# Nanobody substitutions against a Paenibacillaceae HPr domain-containing protein

An arginine on a β-strand, met by two glutamates and a tyrosine of the nanobody, marked the modelled binding site on the target, an HPr domain-containing protein from Paenibacillaceae. All structures and effects on binding described here were computed, not measured.

Target sequence, possibly one domain of the protein: MRVHEFVIAADFTREDLARLSSESARFRSDIKLEFAHGDGINIVDVKSLLGMLLLPIRSGTRVMLRVKGKDEEEAFLHMLELLEKE

Starting nanobody (VHH): EVQLVESGGGLVQPGGSLTLSCAASGFTSDNYEDAWYRQAPGKKRELVAGIEIDDDTYYMDSVKGRFTISRDNAKNSVYLQMNSLRAEDTAVYYCARNVYIDGDTYSLTHWGQGTLVTVSS

A model of the two together, with the target as the first chain:
């Protein structure tokens, strides 16, 4: 499993979330974001557009990218590049 | 009523070891993961280590190689073995259970009350 913590630079638009969902779906690995919200920890499946839309990830949110699977290295590098540009 | 109860915190010298325990009760879902978080004075709560339902583990870089998370399903308990402790590991340690909703779409967090670990000469 690959994990990496970073801070979201800009709010995600609906189009950004749709791209993240579709790009992540190309990999076999499980791809999750973990972040604090209020009193809890949210863990969301990046492949689920509905899950991503339900949870507000805003600029300045500290998130952890978690990638687990056969292609985790390729998936991790690809998704990190997309998430850090957003 | 769901409950997580941490134990095993205390005072230890640098380079020492402690084992934290977390006893879970009242949970009915079988789709969850457990983790240890910590909060040092004046800092935000941060992830330390996690364990998924299939026993796969992950660690923050600051503790990797020193800390080991494990689970005993027969006792409904999660453990954190802490070795080579440093002053920077001083914090209140919290056990958390994240229960997944709608398959794995998102999670809800349950927290324990915390146990204090102090690493000091």
């Amino acid at each position: 499993m690959r994990v990496h913590e970073f801070v979201i630079a800009a709010d995600f638009t609906r189009e950004d979330l749709a791209r993240l969902s579709s790009e992540s779906a190309r990999f076999r690995s499980d791809i999750k974001l973990e972040f604090a919200h209020g009193d809890g920890i949210n863990i969301v499946d990046v492949k689920s557009l509905l899950g991503m839309l339900l949870l507000p990830i805003r600029s300045g949110t500290r998130v952890m990218l978690r990638v687990k699977g056969k292609d985790e290295e390729e998936a991790f590098l690809h998704m990190l590049e997309l998430l850090e540009k957003e | 009523e769901v409950q997580l109860v941490e134990s095993g915190g205390g005072l230890v010298q640098p380079g020492g070891s402690l084992t934290l325990s977390c006893a879970a009760s009242g949970f009915t879902s079988d789709n969850y993961e457990d983790a240890w978080y910590r909060q040092a004075p004046g800092k935000k709560r941060e992830l330390v280590a996690g364990i998924e339902i299939d026993d796969d583990t992950y660690y923050m870089d600051s503790v990797k190689g020193r800390f080991t998370i494990s689970r005993d399903n027969a006792k409904n308990s999660v453990y954190l073995q802490m070795n080579s402790l440093r002053a920077e590991d001083t914090a209140v340690y919290y056990c958390a259970r994240n229960v997944y909703i709608d398959g794995d779409t998102y999670s809800l967090t349950h927290w324990g009350q915390g146990t204090l670990v102090t690493v000091s000469s």

Numbering runs sequentially along each chain and follows no antibody scheme. The target's arginine, Arg66, formed a basic patch with Lys32 and Lys68, facing acidic residues in the binder's CDR1 and CDR2. Alongside, CDR3 ran against the target strand bearing Ile41 and Ile43.

## 1. p.Glu52Asp

Shortening this CDR2 acid with p.Glu52Asp was predicted to destabilize the complex relative to the parent, here the starting design. Glu52 had rested against target Met1 and formed salt bridges with Arg66 and Lys68. The mutant could not be placed reliably. Aspartate keeps the charge but is one methylene shorter, and may have failed to span both partners.

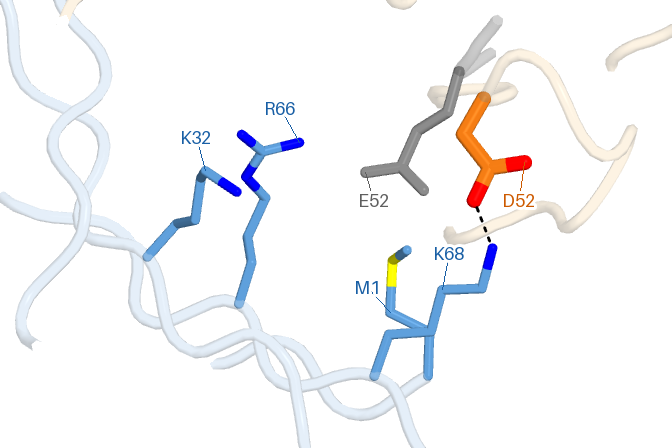
Close-up of p.Glu52Asp, with the old side chain gray, the new one orange and target Met1, Lys32, Arg66 and Lys68 blue. Throughout, dashed lines are the polar contacts of just the one model drawn; only those that persist from model to model count as bonds in the text.

## 2. p.Asp56Ile

The CDR2 mutant p.Asp56Ile came out behind the parent in the prediction. Asp56 had lain against target Lys68 and paired with its charge. No dependable binding mode emerged for the mutant, possibly because isoleucine offers a lysine's ammonium group nothing.

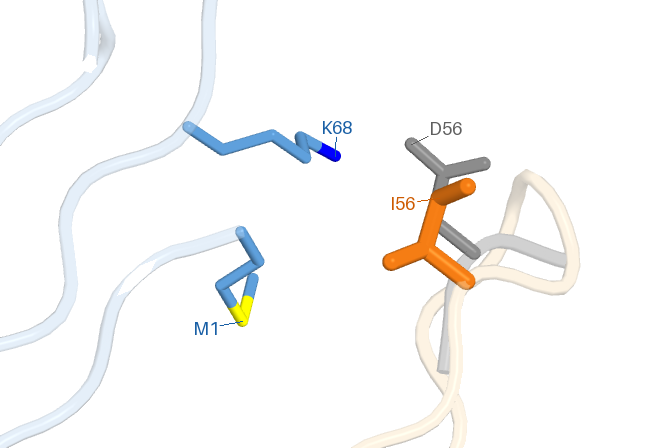
The p.Asp56Ile substitution beside target Met1 and Lys68.

## 3. p.Glu33Tyr

In CDR1, p.Glu33Tyr had a negative predicted effect. The glutamate had touched target Ile43 and made a salt bridge with Arg66. The tyrosine's placement was uncertain, but a bulky, neutral ring cannot replace that ion pair.

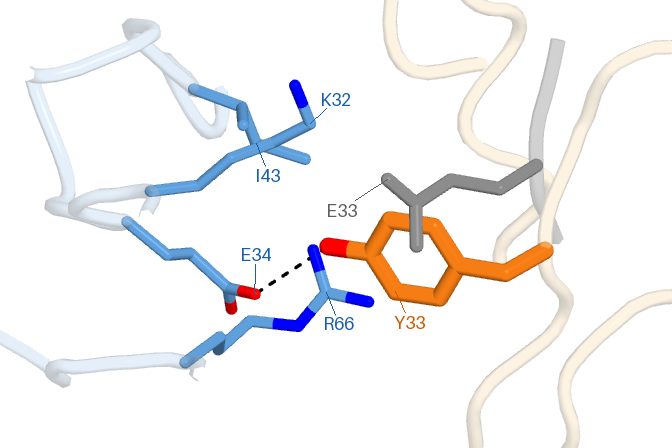
The p.Glu33Tyr substitution with target Lys32, Glu34, Ile43 and Arg66.

## 4. p.Tyr58Ile

With p.Tyr58Ile in CDR2, the nanobody was less likely to bind, by the model. Tyr58 had covered target Met1, Val3 and Arg66 while hydrogen bonding to the arginine. The mutant complex was poorly defined. A shorter, branched side chain presumably could not stand in for the flat ring and its hydroxyl.

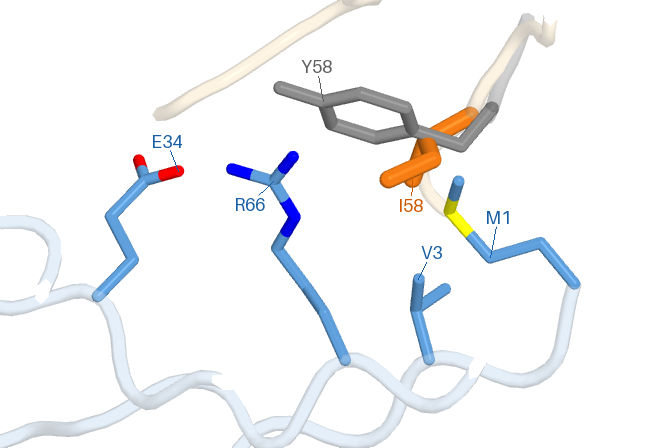
The p.Tyr58Ile mutant laid onto the parent's pose, near target Met1, Val3, Glu34 and Arg66.

## 5. p.Ser107Trp

The predicted effect of p.Ser107Trp in CDR3 was negative. Ser107 had hydrogen bonded to the backbone of target Ile41 and Ile43, and its own main chain had paired with that of Ile43. Such a close approach probably left no room for an indole, though there was no trustworthy mutant structure to check.

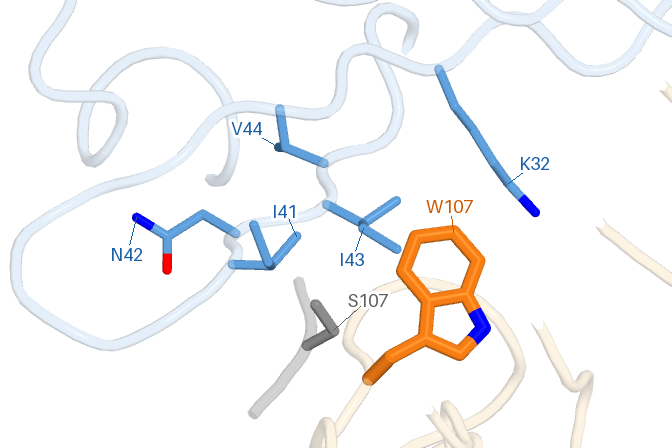
The p.Ser107Trp substitution with target Lys32 and Ile41 through Val44.

## 6. p.Tyr100Phe

Removing a hydroxyl from CDR3 with p.Tyr100Phe was predicted to stabilize the complex, and this mutant became the parent. The ring stayed against target Ile43 but gave up its hydrogen bond to Lys32. Elsewhere, binder Tyr106 gained contact with target Leu54, while binder Glu33 and Tyr58 lost their packing against target Ile43 and Val3, respectively. The hydrogen bond was apparently dispensable, and its removal may have let the loop settle better.

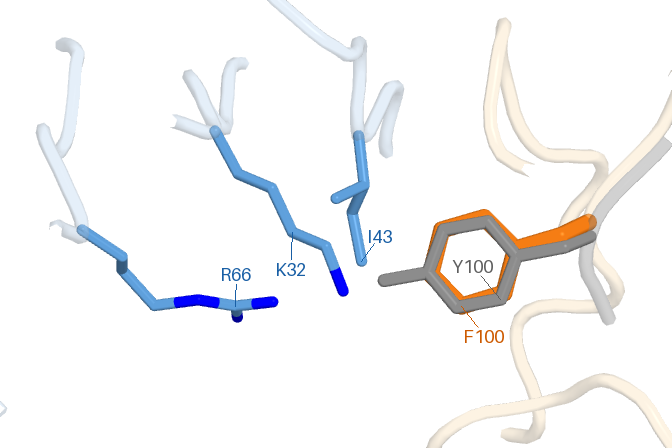
The p.Tyr100Phe substitution among target Lys32, Ile43 and Arg66.

## 7. p.Tyr106Pro

The prediction put p.Tyr106Pro, also in CDR3, behind the new parent. Tyr106 had leaned on Leu54 in a target helix, whereas proline only grazed target Asn42 and Leu55. Binder Ser107 also lost a hydrogen bond to the backbone of target Ile43. These losses seemingly outweighed new hydrogen bonds from binder Tyr58 to target Glu34 and from binder Asp104 to target Ser48, as well as Asp104's new packing against target Leu50.

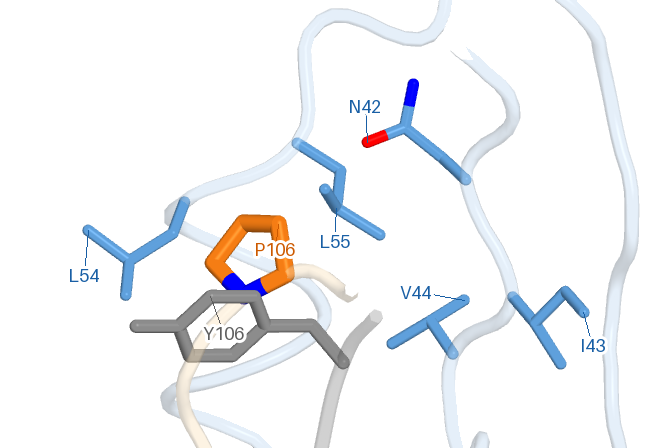
The p.Tyr106Pro substitution with target Asn42, Ile43, Val44, Leu54 and Leu55.

## 8. p.Ser107Trp

On the Phe100 parent, p.Ser107Trp was predicted to destabilize the complex severely. The parent's serine still held the backbone of target Ile41 and Ile43, and the mutant again found no reliable fit. Excess bulk against the strand remained the likeliest cause.

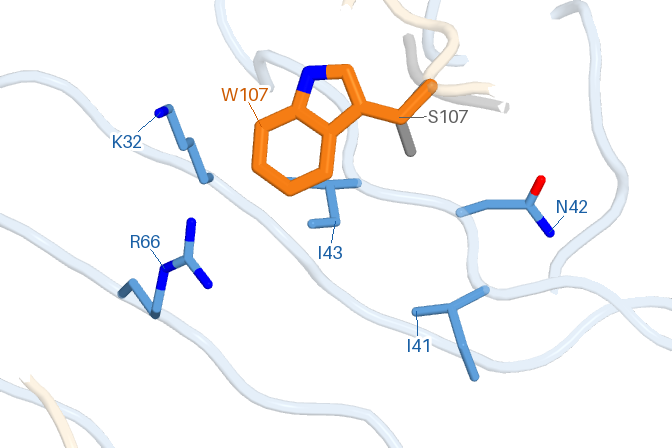
The p.Ser107Trp mutant overlaid on the parent's pose, with target Lys32, Ile41, Asn42, Ile43 and Arg66.

## 9. p.Thr109Ile

The CDR3 substitution p.Thr109Ile made binding far less likely, by the model. Thr109 had hydrogen bonded to the backbone of target Ile41. Isoleucine keeps the β-branch but has no hydroxyl, which may have left that backbone without a partner. The mutant's own contacts could not be assigned.

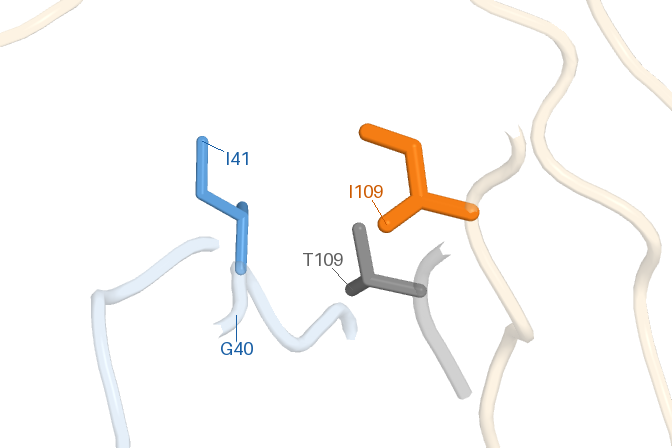
The p.Thr109Ile substitution next to target Gly40 and Ile41.

## 10. p.Tyr58Met

For p.Tyr58Met, the predicted effect was strongly negative. In this parent, the CDR2 tyrosine lay against target Met1, Met64 and Arg66 and hydrogen bonded to the arginine. Flexible methionine, like branched isoleucine, gave no convincing complex, suggesting that hydrophobicity alone was insufficient here.

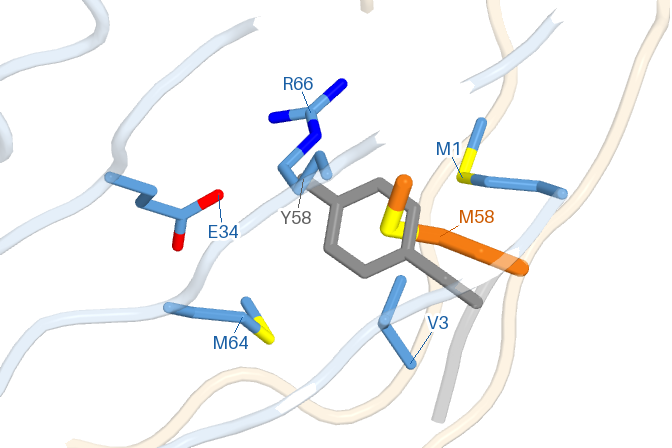
The p.Tyr58Met substitution among target Met1, Val3, Glu34, Met64 and Arg66.

## 11. p.Glu33Asp

The p.Glu33Asp mutant fell far behind the parent in the prediction. Glu33 had reached from CDR1 to form salt bridges with both Lys32 and Arg66 of the target. The mutant's geometry was unresolved, but since its charge was unchanged, side-chain length probably mattered.

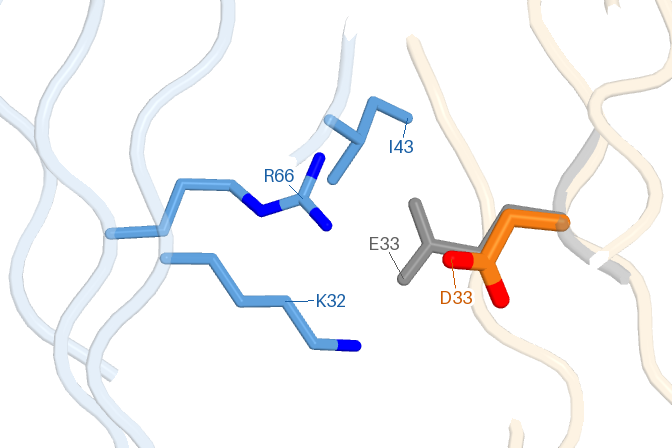
The p.Glu33Asp mutant superimposed on the parent's pose, with target Lys32, Ile43 and Arg66.

## 12. p.Glu52Asp

Repeated with Phe100 in place, p.Glu52Asp had a large negative predicted effect. Here Glu52 touched target Met1 and paired with Lys32, Arg66 and Lys68. The model could not dock the mutant with confidence, consistent with a carboxylate drawn back from the middle of the basic patch.

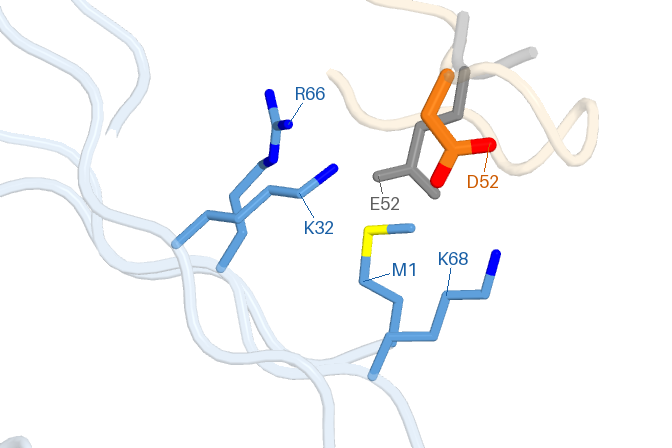
The p.Glu52Asp mutant laid onto the parent's pose, beside target Met1, Lys32, Arg66 and Lys68.

## 13. p.Asp56Gly

Removing a CDR2 side chain with p.Asp56Gly was predicted to destabilize the complex greatly. Glycine could supply neither the aspartate's packing nor its salt bridge with target Lys68, and no clear binding mode remained. The loop may have loosened, but lost charge would explain both this result and the isoleucine one.

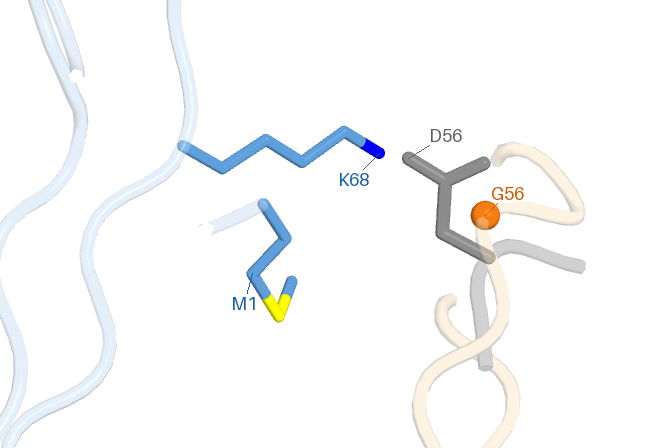
The p.Asp56Gly substitution near target Met1 and Lys68.

## 14. p.Asn98Leu

By the model, the CDR3 mutant p.Asn98Leu was much less likely to bind. Asn98 had sat against target Ile43, a neighbour that would ordinarily suit leucine. With the mutant's position in doubt, the contacts did not explain the result.

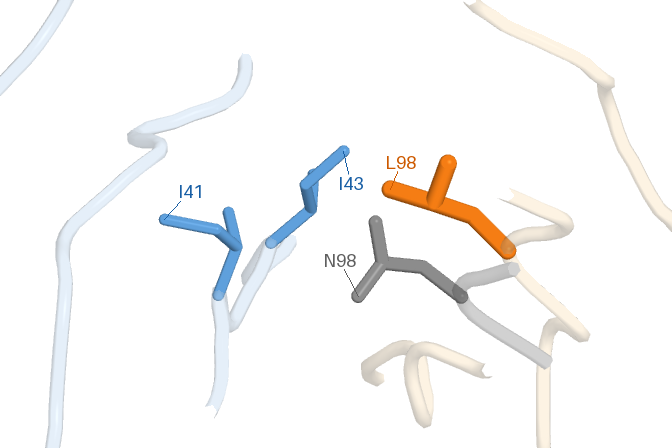
The p.Asn98Leu substitution beside target Ile41 and Ile43.

## 15. p.Asp104Gly

The predicted effect of p.Asp104Gly in CDR3 was about neutral, and the parent was retained. Aspartate and glycine each merely brushed target Asp45, so there was apparently little interaction to lose or gain.

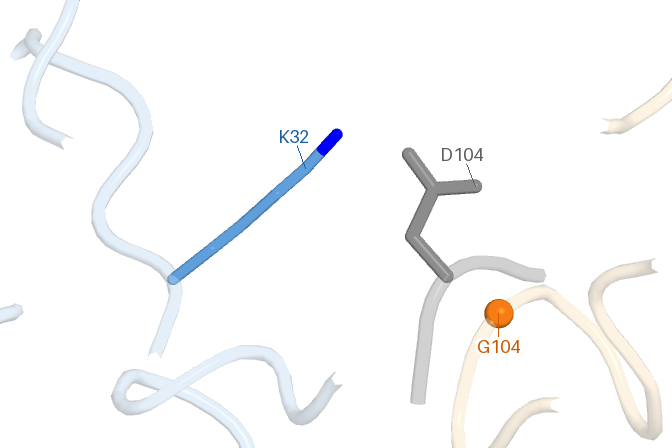
The p.Asp104Gly substitution with target Lys32.

## 16. p.Ser107Thr

The p.Ser107Thr mutant came out ahead in the prediction and became the parent, keeping Phe100. Threonine retained a hydrogen bond to the backbone of target Ile43 and added packing against Ile41, though the serine's bond to Ile41 and main-chain pairing with Ile43 were gone. Binder Tyr58 gained a hydrogen bond to target Glu34, and binder Asn98 met target Ile41. One extra methyl plausibly suited this hydrophobic strand, where tryptophan had been too large.

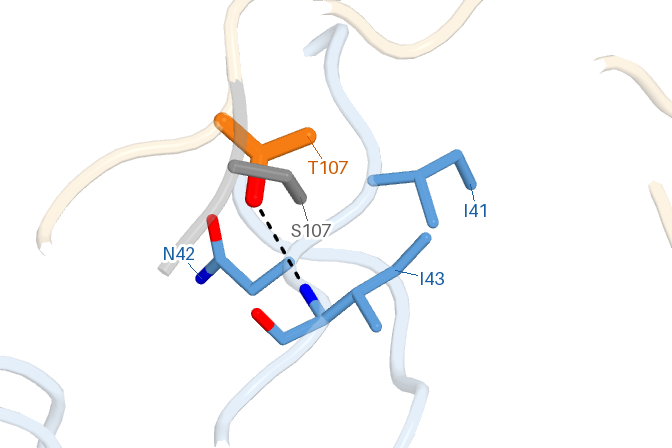
The p.Ser107Thr substitution along target Ile41, Asn42 and Ile43.

## 17. p.Glu52Asp

On the Thr107 parent, p.Glu52Asp was predicted to destabilize the complex sharply. The glutamate had kept its contact with target Met1 and its salt bridges to Lys32, Arg66 and Lys68, while the mutant once more lacked a credible arrangement. The CDR3 changes had evidently not made up for the shorter reach.

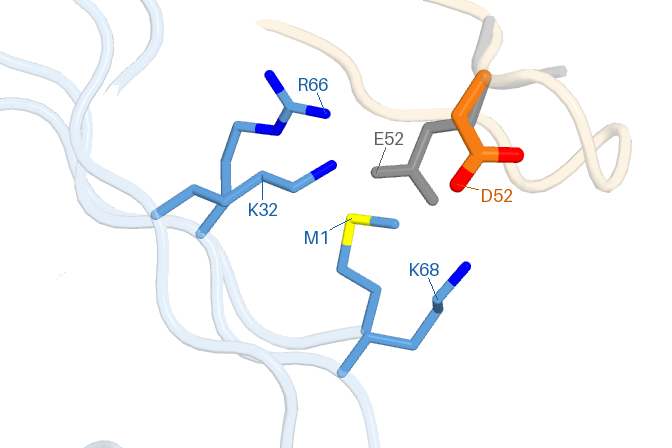
The p.Glu52Asp mutant overlaid on the parent's pose, among target Met1, Lys32, Arg66 and Lys68.

## 18. p.Asp104Gly

Added to Phe100 and Thr107, p.Asp104Gly had a positive predicted effect and was kept. Asp104 had made no stable contact in this parent, and glycine only skimmed target Ile43. Binder Tyr58 lost its hydrogen bond to target Glu34, and binder Asn98 its contact with target Ile41, so the contacts did not account for the gain. Since the same substitution had been neutral with Ser107, glycine's backbone freedom may have helped only in the loop carrying Thr107.

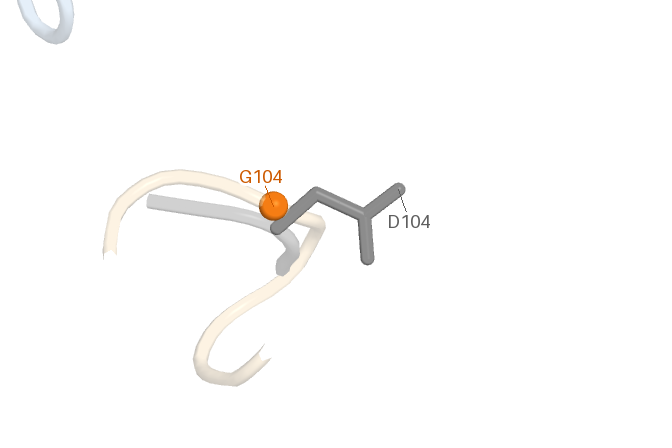
Close-up of p.Asp104Gly, with no target residue near enough to be drawn.

## The resulting design

The best design combined p.Tyr100Phe, p.Asp104Gly and p.Ser107Thr, all in CDR3. It came out far ahead of the start in the prediction, with an interface modelled at moderate confidence.

Final sequence: EVQLVESGGGLVQPGGSLTLSCAASGFTSDNYEDAWYRQAPGKKRELVAGIEIDDDTYYMDSVKGRFTISRDNAKNSVYLQMNSLRAEDTAVYYCARNVFIDGGTYTLTHWGQGTLVTVSS

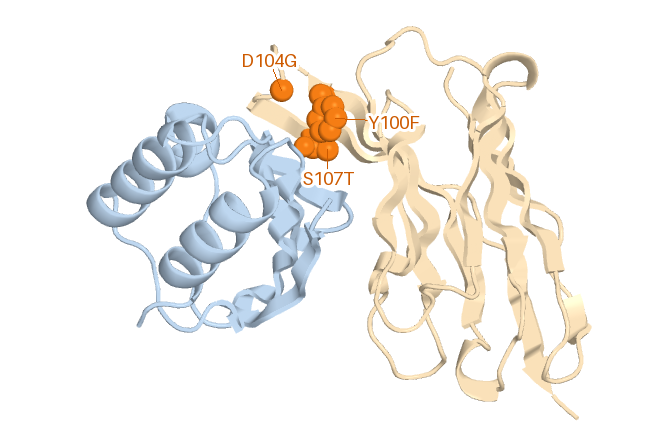
The whole final complex, with the target pale blue, the binder pale orange and side chains that differ from the start as orange spheres.

## What this target wants from a binder

Opposite the target's Lys32, Arg66 and Lys68, the predictions favored acids of sufficient reach: glutamate at binder positions 33 and 52, and aspartate at 56. Tyrosine was preferred at 58, lying against the arginine. Binder Asp54 also paired with target Lys68, and framework residues Tyr37, Leu47, Met60 and Trp111 covered target Ile41 and Met64, but these positions were not varied.

Along the target's Ile41 to Ile43 strand, the predictions favored small hydroxyl-bearing residues that bond to exposed backbone, with threonine the best tried at binder positions 107 and 109. They also favored Asn98 and Phe100 against target Ile43, Tyr106 against target Leu54, and Gly104 once Thr107 was present.

By the model, the binder changes to avoid were shortening either glutamate, removing the charge at 33 or 56, placing aliphatic side chains at 58, 98 or 109, and introducing proline at 106 or a bulky ring at 107.